A tyrosine on a strand of bacterial galactosyldiacylglycerol synthase marks the site addressed here, alongside a largely hydrophobic helical patch and several acidic loop residues. The binder is a nanobody. All structures and outcomes below are computed predictions, and none has been checked by experiment.

Target sequence: MIKLKDKDTGLALDSITEEHLKFLVDQLEEESDEDQDYYLNQTTVDLFAAVDGADPALIDVLRKALNGREEMEIVWSRT

Starting nanobody, the first working design: EVQLVESGGGLVQAGGSLRLSCVASGIIVEKRIIAWYRQPPGNERDWVATILKDTILYADSVKGRFTVSRDNAKNTLYLQMNSLEPEDTATYYCWDLKHRIWGQGTLVTVSS

In silico complex, binder last:
Amino acid sequence: MIKLKDKDTGLALDSITEEHLKFLVDQLEEESDEDQDYYLNQTTVDLFAAVDGADPALIDVLRKALNGREEMEIVWSRT
Amino acid sequence: EVQLVESGGGLVQAGGSLRLSCVASGIIVEKRIIAWYRQPPGNERDWVATILKDTILYADSVKGRFTVSRDNAKNTLYLQMNSLEPEDTATYYCWDLKHRIWGQGTLVTVSS
């Protein structure tokens, strides 16, 4: 299980699956999943929702994490 | 070092067309989330469009008039702007999400 945190507040966010993490890495990285900090904004989440194979559950987690803000950074870690 | 260089701006009459280019170095455009933004004189930057691979989103204000395309061999992103209106007057920037890197911008002026 993959834990997410809001980088600015340090608050825990909903957990995601390994398949969710793979999706994020595939969209945000060129060659590896070594980055654990991701910048997101409203348009990026909307873009992810439009990608074929996007899991609505992941999109819901990201929209809840933004919580009406224009942008944020998330940090992930494995349990 | 990552750099983005916009070009193709100029003066055009309303109803006209321009194609902007964003030439990238230090990144592979095909694999990145890259956006077009514009800053009208005296205003904040506004989102125009974002592309990742084959997925493209547009702001409502430009849908049907603007088209993003990519030439992977030239590592270049394009913004084709048709049916230009005076409200489209702005400095246009491309922007790389991961590095949060902006280009220098290219000025588009649409006269009535």

Numbering runs sequentially along each chain and follows no antibody scheme. All substitutions are in the binder.

Arg32 in CDR1 lies against the target's Glu30 and forms a salt bridge with it. Does Arg32 to Asn make a tighter or a looser binder? Neither; predicted affinity is about the same, so the working design stays. Asn32 hydrogen-bonds to Glu30, and binder Thr50 gains contact with target Leu47, which may together offset the lost charge pair.

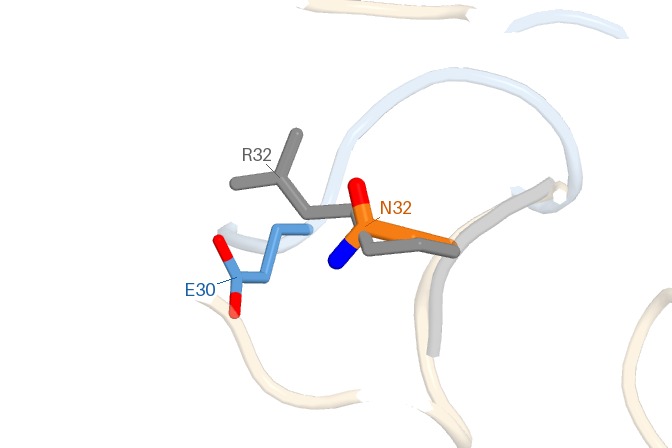
Arg32 to Asn beside target Glu30, with the old side chain gray, the new one orange and the target blue. These views use one predicted model apiece and draw its polar contacts as dashes; the text goes by what most predictions agree on, which may be fewer bonds.

Does Arg32 to His, replacing the same partner of Glu30, damage binding? It doesn't; predicted binding is stable, and arginine stays. His32 has no lasting target contact, while Thr50 again meets Leu47. The salt bridge seems dispensable here.

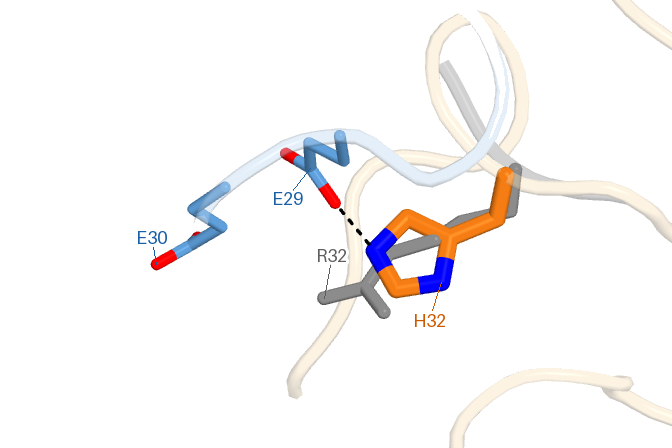
Arg32 to His, with target Glu29 and Glu30.

Binder Ile27 in CDR1 grazes target Glu30, while Leu52 in CDR2 rests on target Gln27 and Leu47. Is Ile27 to Tyr with Leu52 to Gln an upgrade or a downgrade? A predicted downgrade, and both are dropped. No reliable pose emerges. A polar glutamine may suit Leu47 poorly, but either substitution could be responsible.

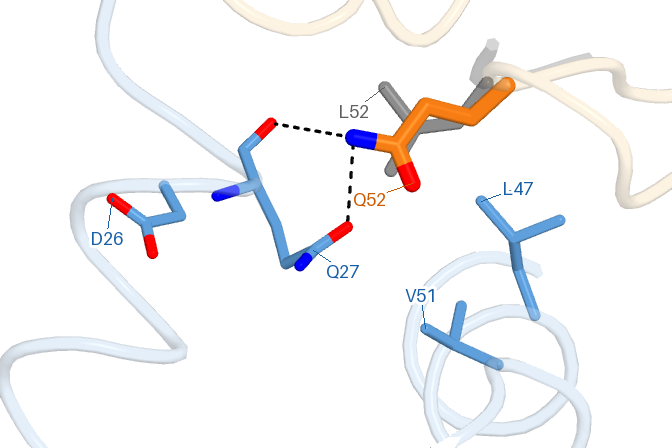
Leu52 to Gln, with target Asp26, Gln27, Leu47 and Val51.

Arg100 in CDR3 lies against target Tyr39 and forms a salt bridge with target Glu73. Is the Arg100 to Tyr variant worse at binding than the working design? Yes, it is predicted to be worse, and is set aside. Its placement is uncertain, but a neutral ring cannot supply the charge that pairs with Glu73.

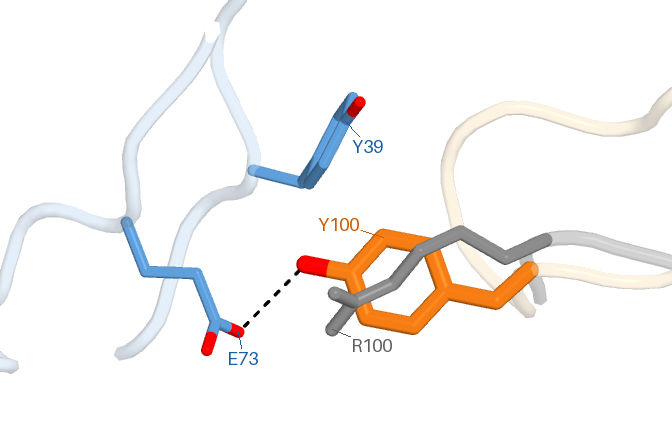
Arg100 to Tyr, with target Tyr39 and Glu73.

Ile33 in CDR1 sits against target Leu47 and Phe48, and Thr50 in CDR2 brushes target Thr43 and Leu47. Does Ile33 to Pro with Thr50 to Phe tighten or loosen binding? Predicted binding is far looser, and neither is kept. The complex cannot be modelled with confidence. Proline may distort the backbone, or phenylalanine may crowd the target helix.

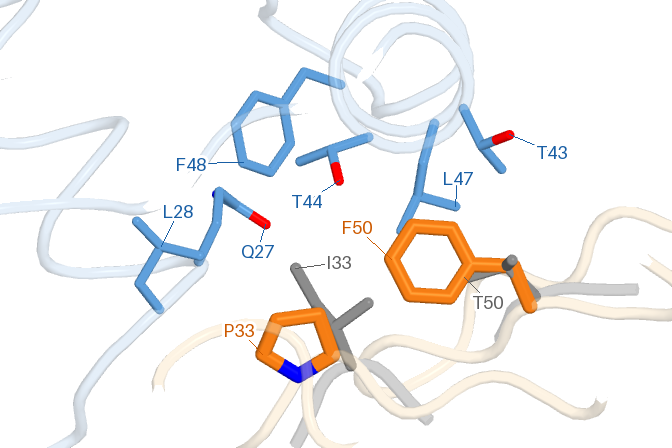
Ile33 to Pro and Thr50 to Phe, with target residues including Thr43, Leu47 and Phe48.

Does Arg32 to Lys, offering target Glu30 a different positive side chain, harm binding? It doesn't; modelled binding holds steady, and the working design is unchanged. Lys32 only skims target Leu28 and Glu29, so keeping a charge does not guarantee keeping its salt bridge.

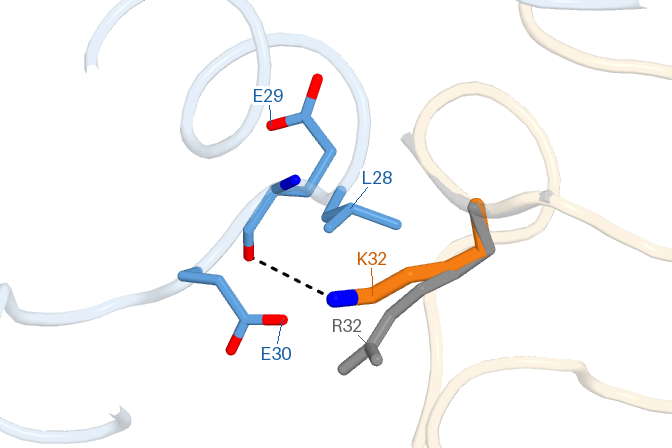
Arg32 to Lys, with target Leu28, Glu29 and Glu30.

Leu57 in CDR2 contacts Asp46 and Leu47 on the target helix. Is Leu57 to Val an upgrade or a downgrade? Neither; it is a predicted sideways move, and leucine remains. The shorter valine loses Asp46 but still reaches Leu47, which suggests that the hydrophobic contact matters more.

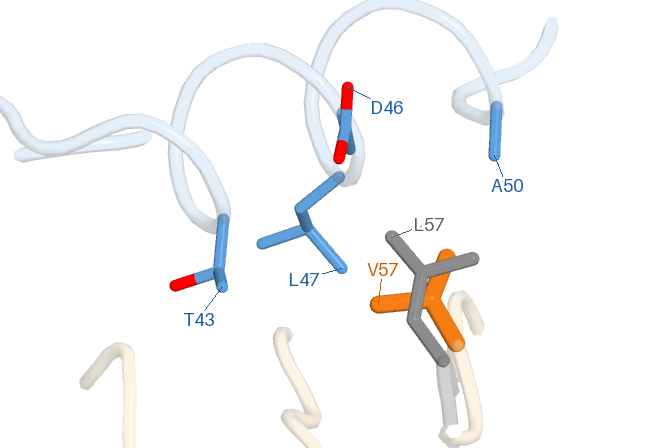
Leu57 to Val, with target Thr43, Asp46, Leu47 and Ala50.

At that same contact with Asp46 and Leu47, is the Leu57 to Phe variant a worse binder? Yes, its computed binding is worse, so Leu57 stays. There is no dependable pose to inspect, but a rigid ring may be too bulky where leucine and valine both fit.

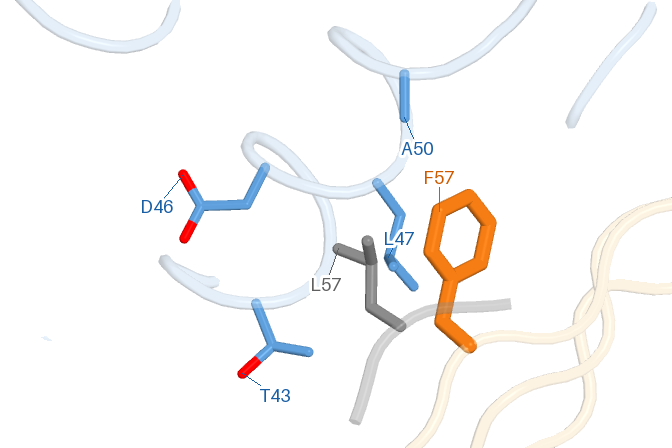
Leu57 to Phe, with target Thr43, Asp46, Leu47 and Ala50.

Thr55 in CDR2 touches target Leu47, Ala50 and Val51, while Leu97 in CDR3 touches target Tyr39 and Thr44. Does Thr55 to Tyr with Leu97 to His give a tighter or a looser binder? Tighter, by prediction, and both enter the working design. Tyr55 lies along Ala50, Val51 and target Asp52, hydrogen-bonding to that aspartate's backbone and side chain. His97 keeps leucine's contacts and adds hydrogen bonds to Thr44 and the Tyr39 backbone, while binder Ile33 loses Leu47. Both new rings combine close contact with polar bonding, a plausible source of the gain, though neither can be credited alone.

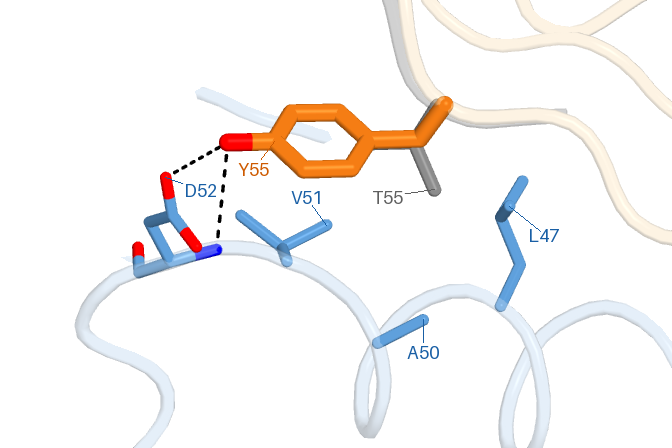
Thr55 to Tyr, with target Leu47, Ala50, Val51 and Asp52.

Lys31 in CDR1 has no persistent target contact in this working design. Does Lys31 to Arg damage binding? It doesn't; predicted binding is about level, and lysine is retained. Arg31 just grazes target Gln27, probably too lightly to matter.

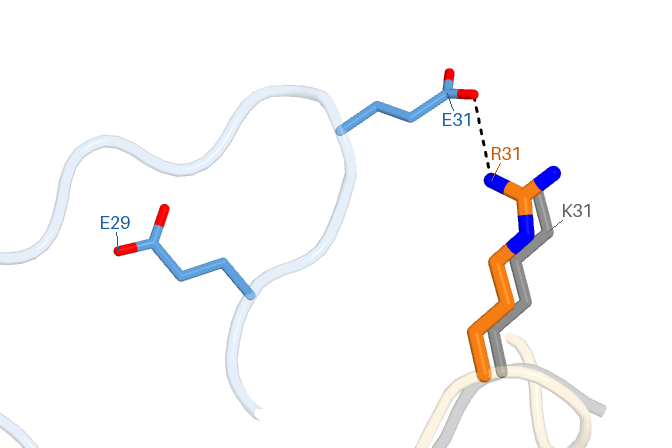
Binder Lys31 to Arg, with target Glu29 and Glu31.

Binder Arg100 still contacts Tyr39 and pairs with Glu73. Is Arg100 to Val an upgrade or a downgrade? A downgrade in predicted binding, so it is discarded. Val100 makes no stable contact, and binder Tyr55 loses its side-chain hydrogen bond and packing with Asp52. Valine lacks the charge and apparently the reach needed here.

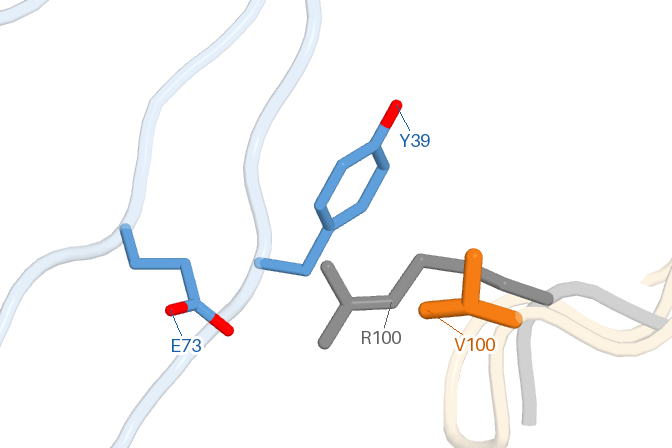
Arg100 to Val, with target Tyr39 and Glu73.

Binder Lys31 has no steady partner, and Ile33 rests on target Phe48. Is a variant with Lys31 to Gln and Ile33 to Trp worse at binding? Yes, it is predicted to be far worse, and both are rejected. No trustworthy pose is found. Crowding by the large tryptophan is plausible, although the pairing leaves the cause open.

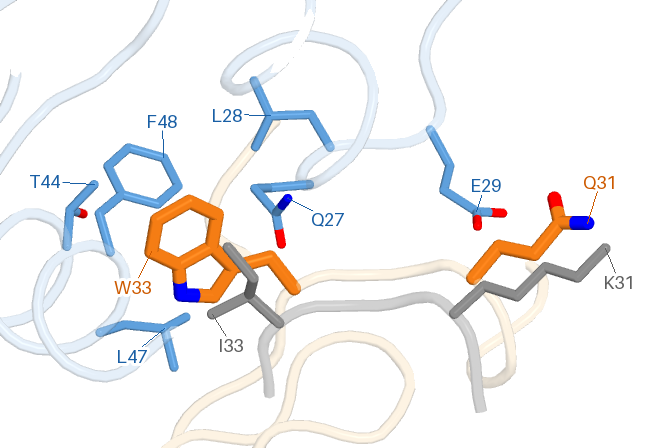
Ile33 to Trp and Lys31 to Gln, with target residues including Gln27, Leu47 and Phe48.

Lys53 in CDR2 lightly touches target Asp26 and Gln27. Does Lys53 to Arg bind more tightly or more loosely? More tightly in the model, and it joins the working design. Arg53 hydrogen-bonds to Gln27, perhaps because its longer side chain and broad guanidinium group reach that residue more readily.

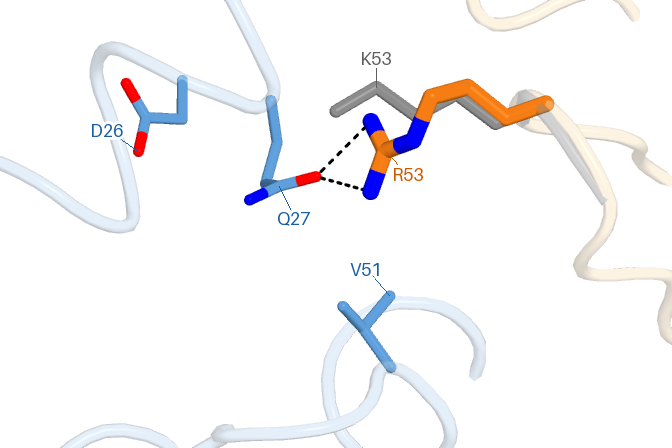
Lys53 to Arg, with target Asp26, Gln27 and Val51.

Binder Arg53 now bonds to Gln27, and Leu57 still rests on Asp46 and Leu47. Does Arg53 to Leu with Leu57 to Phe damage binding? It does; predicted binding suffers greatly, and neither is adopted. Leu53 touches Gln27 without a hydrogen bond, and Phe57 meets Leu47 and Ala50. Elsewhere in the binder, Leu52 shifts from Leu47 to Phe48, Thr50 gains Leu47, and Arg32 loses Glu30. Phe57 was unfavorable alone earlier, so it probably contributes, as may the missing hydrogen bond.

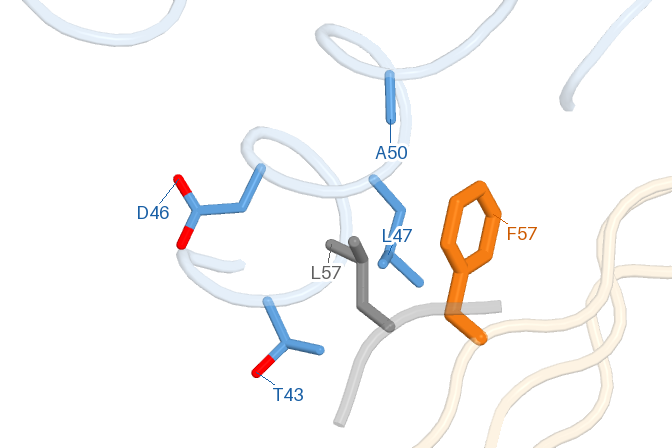
Leu57 to Phe, with target Thr43, Asp46, Leu47 and Ala50.

In this working design, Arg100 again engages target Tyr39 and Glu73. Is Arg100 to Tyr an upgrade or a downgrade here? A large predicted downgrade, so arginine stays. Tyr100 keeps contact with Tyr39 but has no salt bridge. Binder Tyr55 also loses packing against Asp52, and binder Lys98 loses a salt bridge to target Asp33. Touching Tyr39 appears insufficient without the charge.

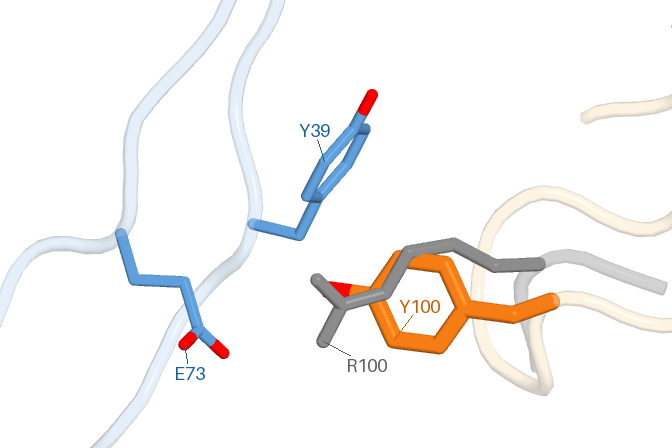
Arg100 to Tyr, with target Tyr39 and Glu73.

Binder Arg32 still lies against Glu30 and pairs with its charge. With Tyr55, His97 and Arg53 in place, is the Arg32 to Asn variant a worse binder? No, it is predicted to be better, and becomes the working design. Asn32 hydrogen-bonds to Glu30, as does the backbone of binder Ile28, and binder Lys31 settles against the same glutamate. The smaller side chain may let CDR1 close around Glu30. This substitution was neutral earlier, so its value seems to depend on the rest of the binder.

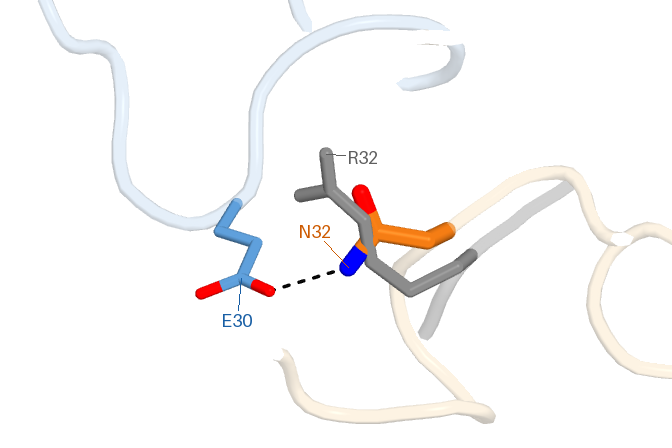
Arg32 to Asn, with target Glu30.

Binder Arg53 hydrogen-bonds to target Gln27. Does Arg53 to Pro give a tighter or a looser binder? Far looser, by prediction, and Arg53 is kept. The variant cannot be placed reliably, but proline has no side-chain hydrogen-bond donor and may also bend CDR2 out of shape.

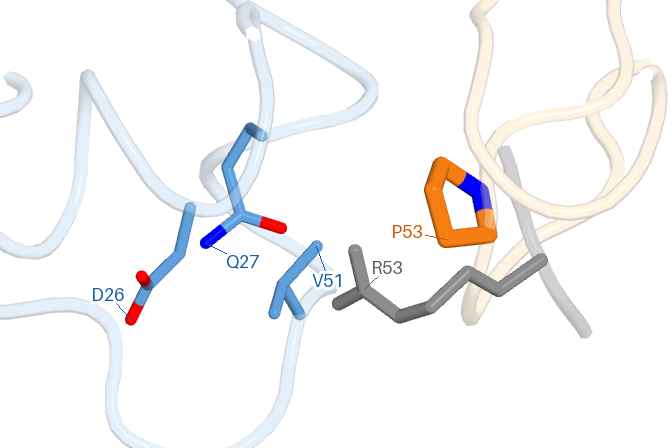
Arg53 to Pro laid onto the earlier design's pose, with target Asp26, Gln27 and Val51.

The best design overall carries Arg32 to Asn, Lys53 to Arg, Thr55 to Tyr and Leu97 to His. Its predicted binding is far better than that of the starting nanobody, with moderate confidence in the modelled interface.

Final sequence: EVQLVESGGGLVQAGGSLRLSCVASGIIVEKNIIAWYRQPPGNERDWVATILRDYILYADSVKGRFTVSRDNAKNTLYLQMNSLEPEDTATYYCWDHKHRIWGQGTLVTVSS

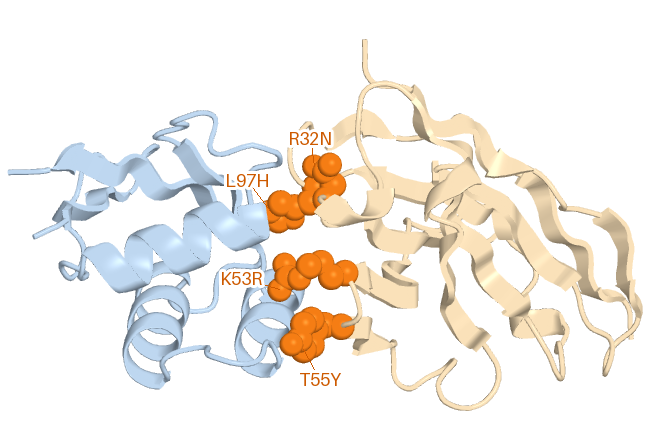
The whole final complex, with the target pale blue, the binder pale orange and the side chains that differ from the start as orange spheres.

Against this target, the predictions favor a modestly sized hydrophobic center surrounded by hydrogen bonds and salt bridges. Binder Ile33, Leu52 and Leu57 cover target Leu47 and Phe48, with valine tolerated at 57. Binder Trp95, His97 and Arg100 gather around target Tyr39, while Arg100 pairs with target Glu73 and Lys98 with target Asp33 and Asp35. Trp95 and Lys98 were never varied, nor was framework Trp47 against target Thr43, so their importance is inferred from contacts alone.

The predictions also favor hydrogen-bonding rings at binder positions 55 and 97, tested only together, arginine at 53 for target Gln27 and, in that setting, asparagine at 32 for target Glu30. They disfavor uncharged replacements for Arg100, phenylalanine at 57 and proline at 53. Proline or tryptophan at 33, phenylalanine at 50, glutamine at 52 and leucine at 53 also look best avoided, though that evidence comes only from paired substitutions.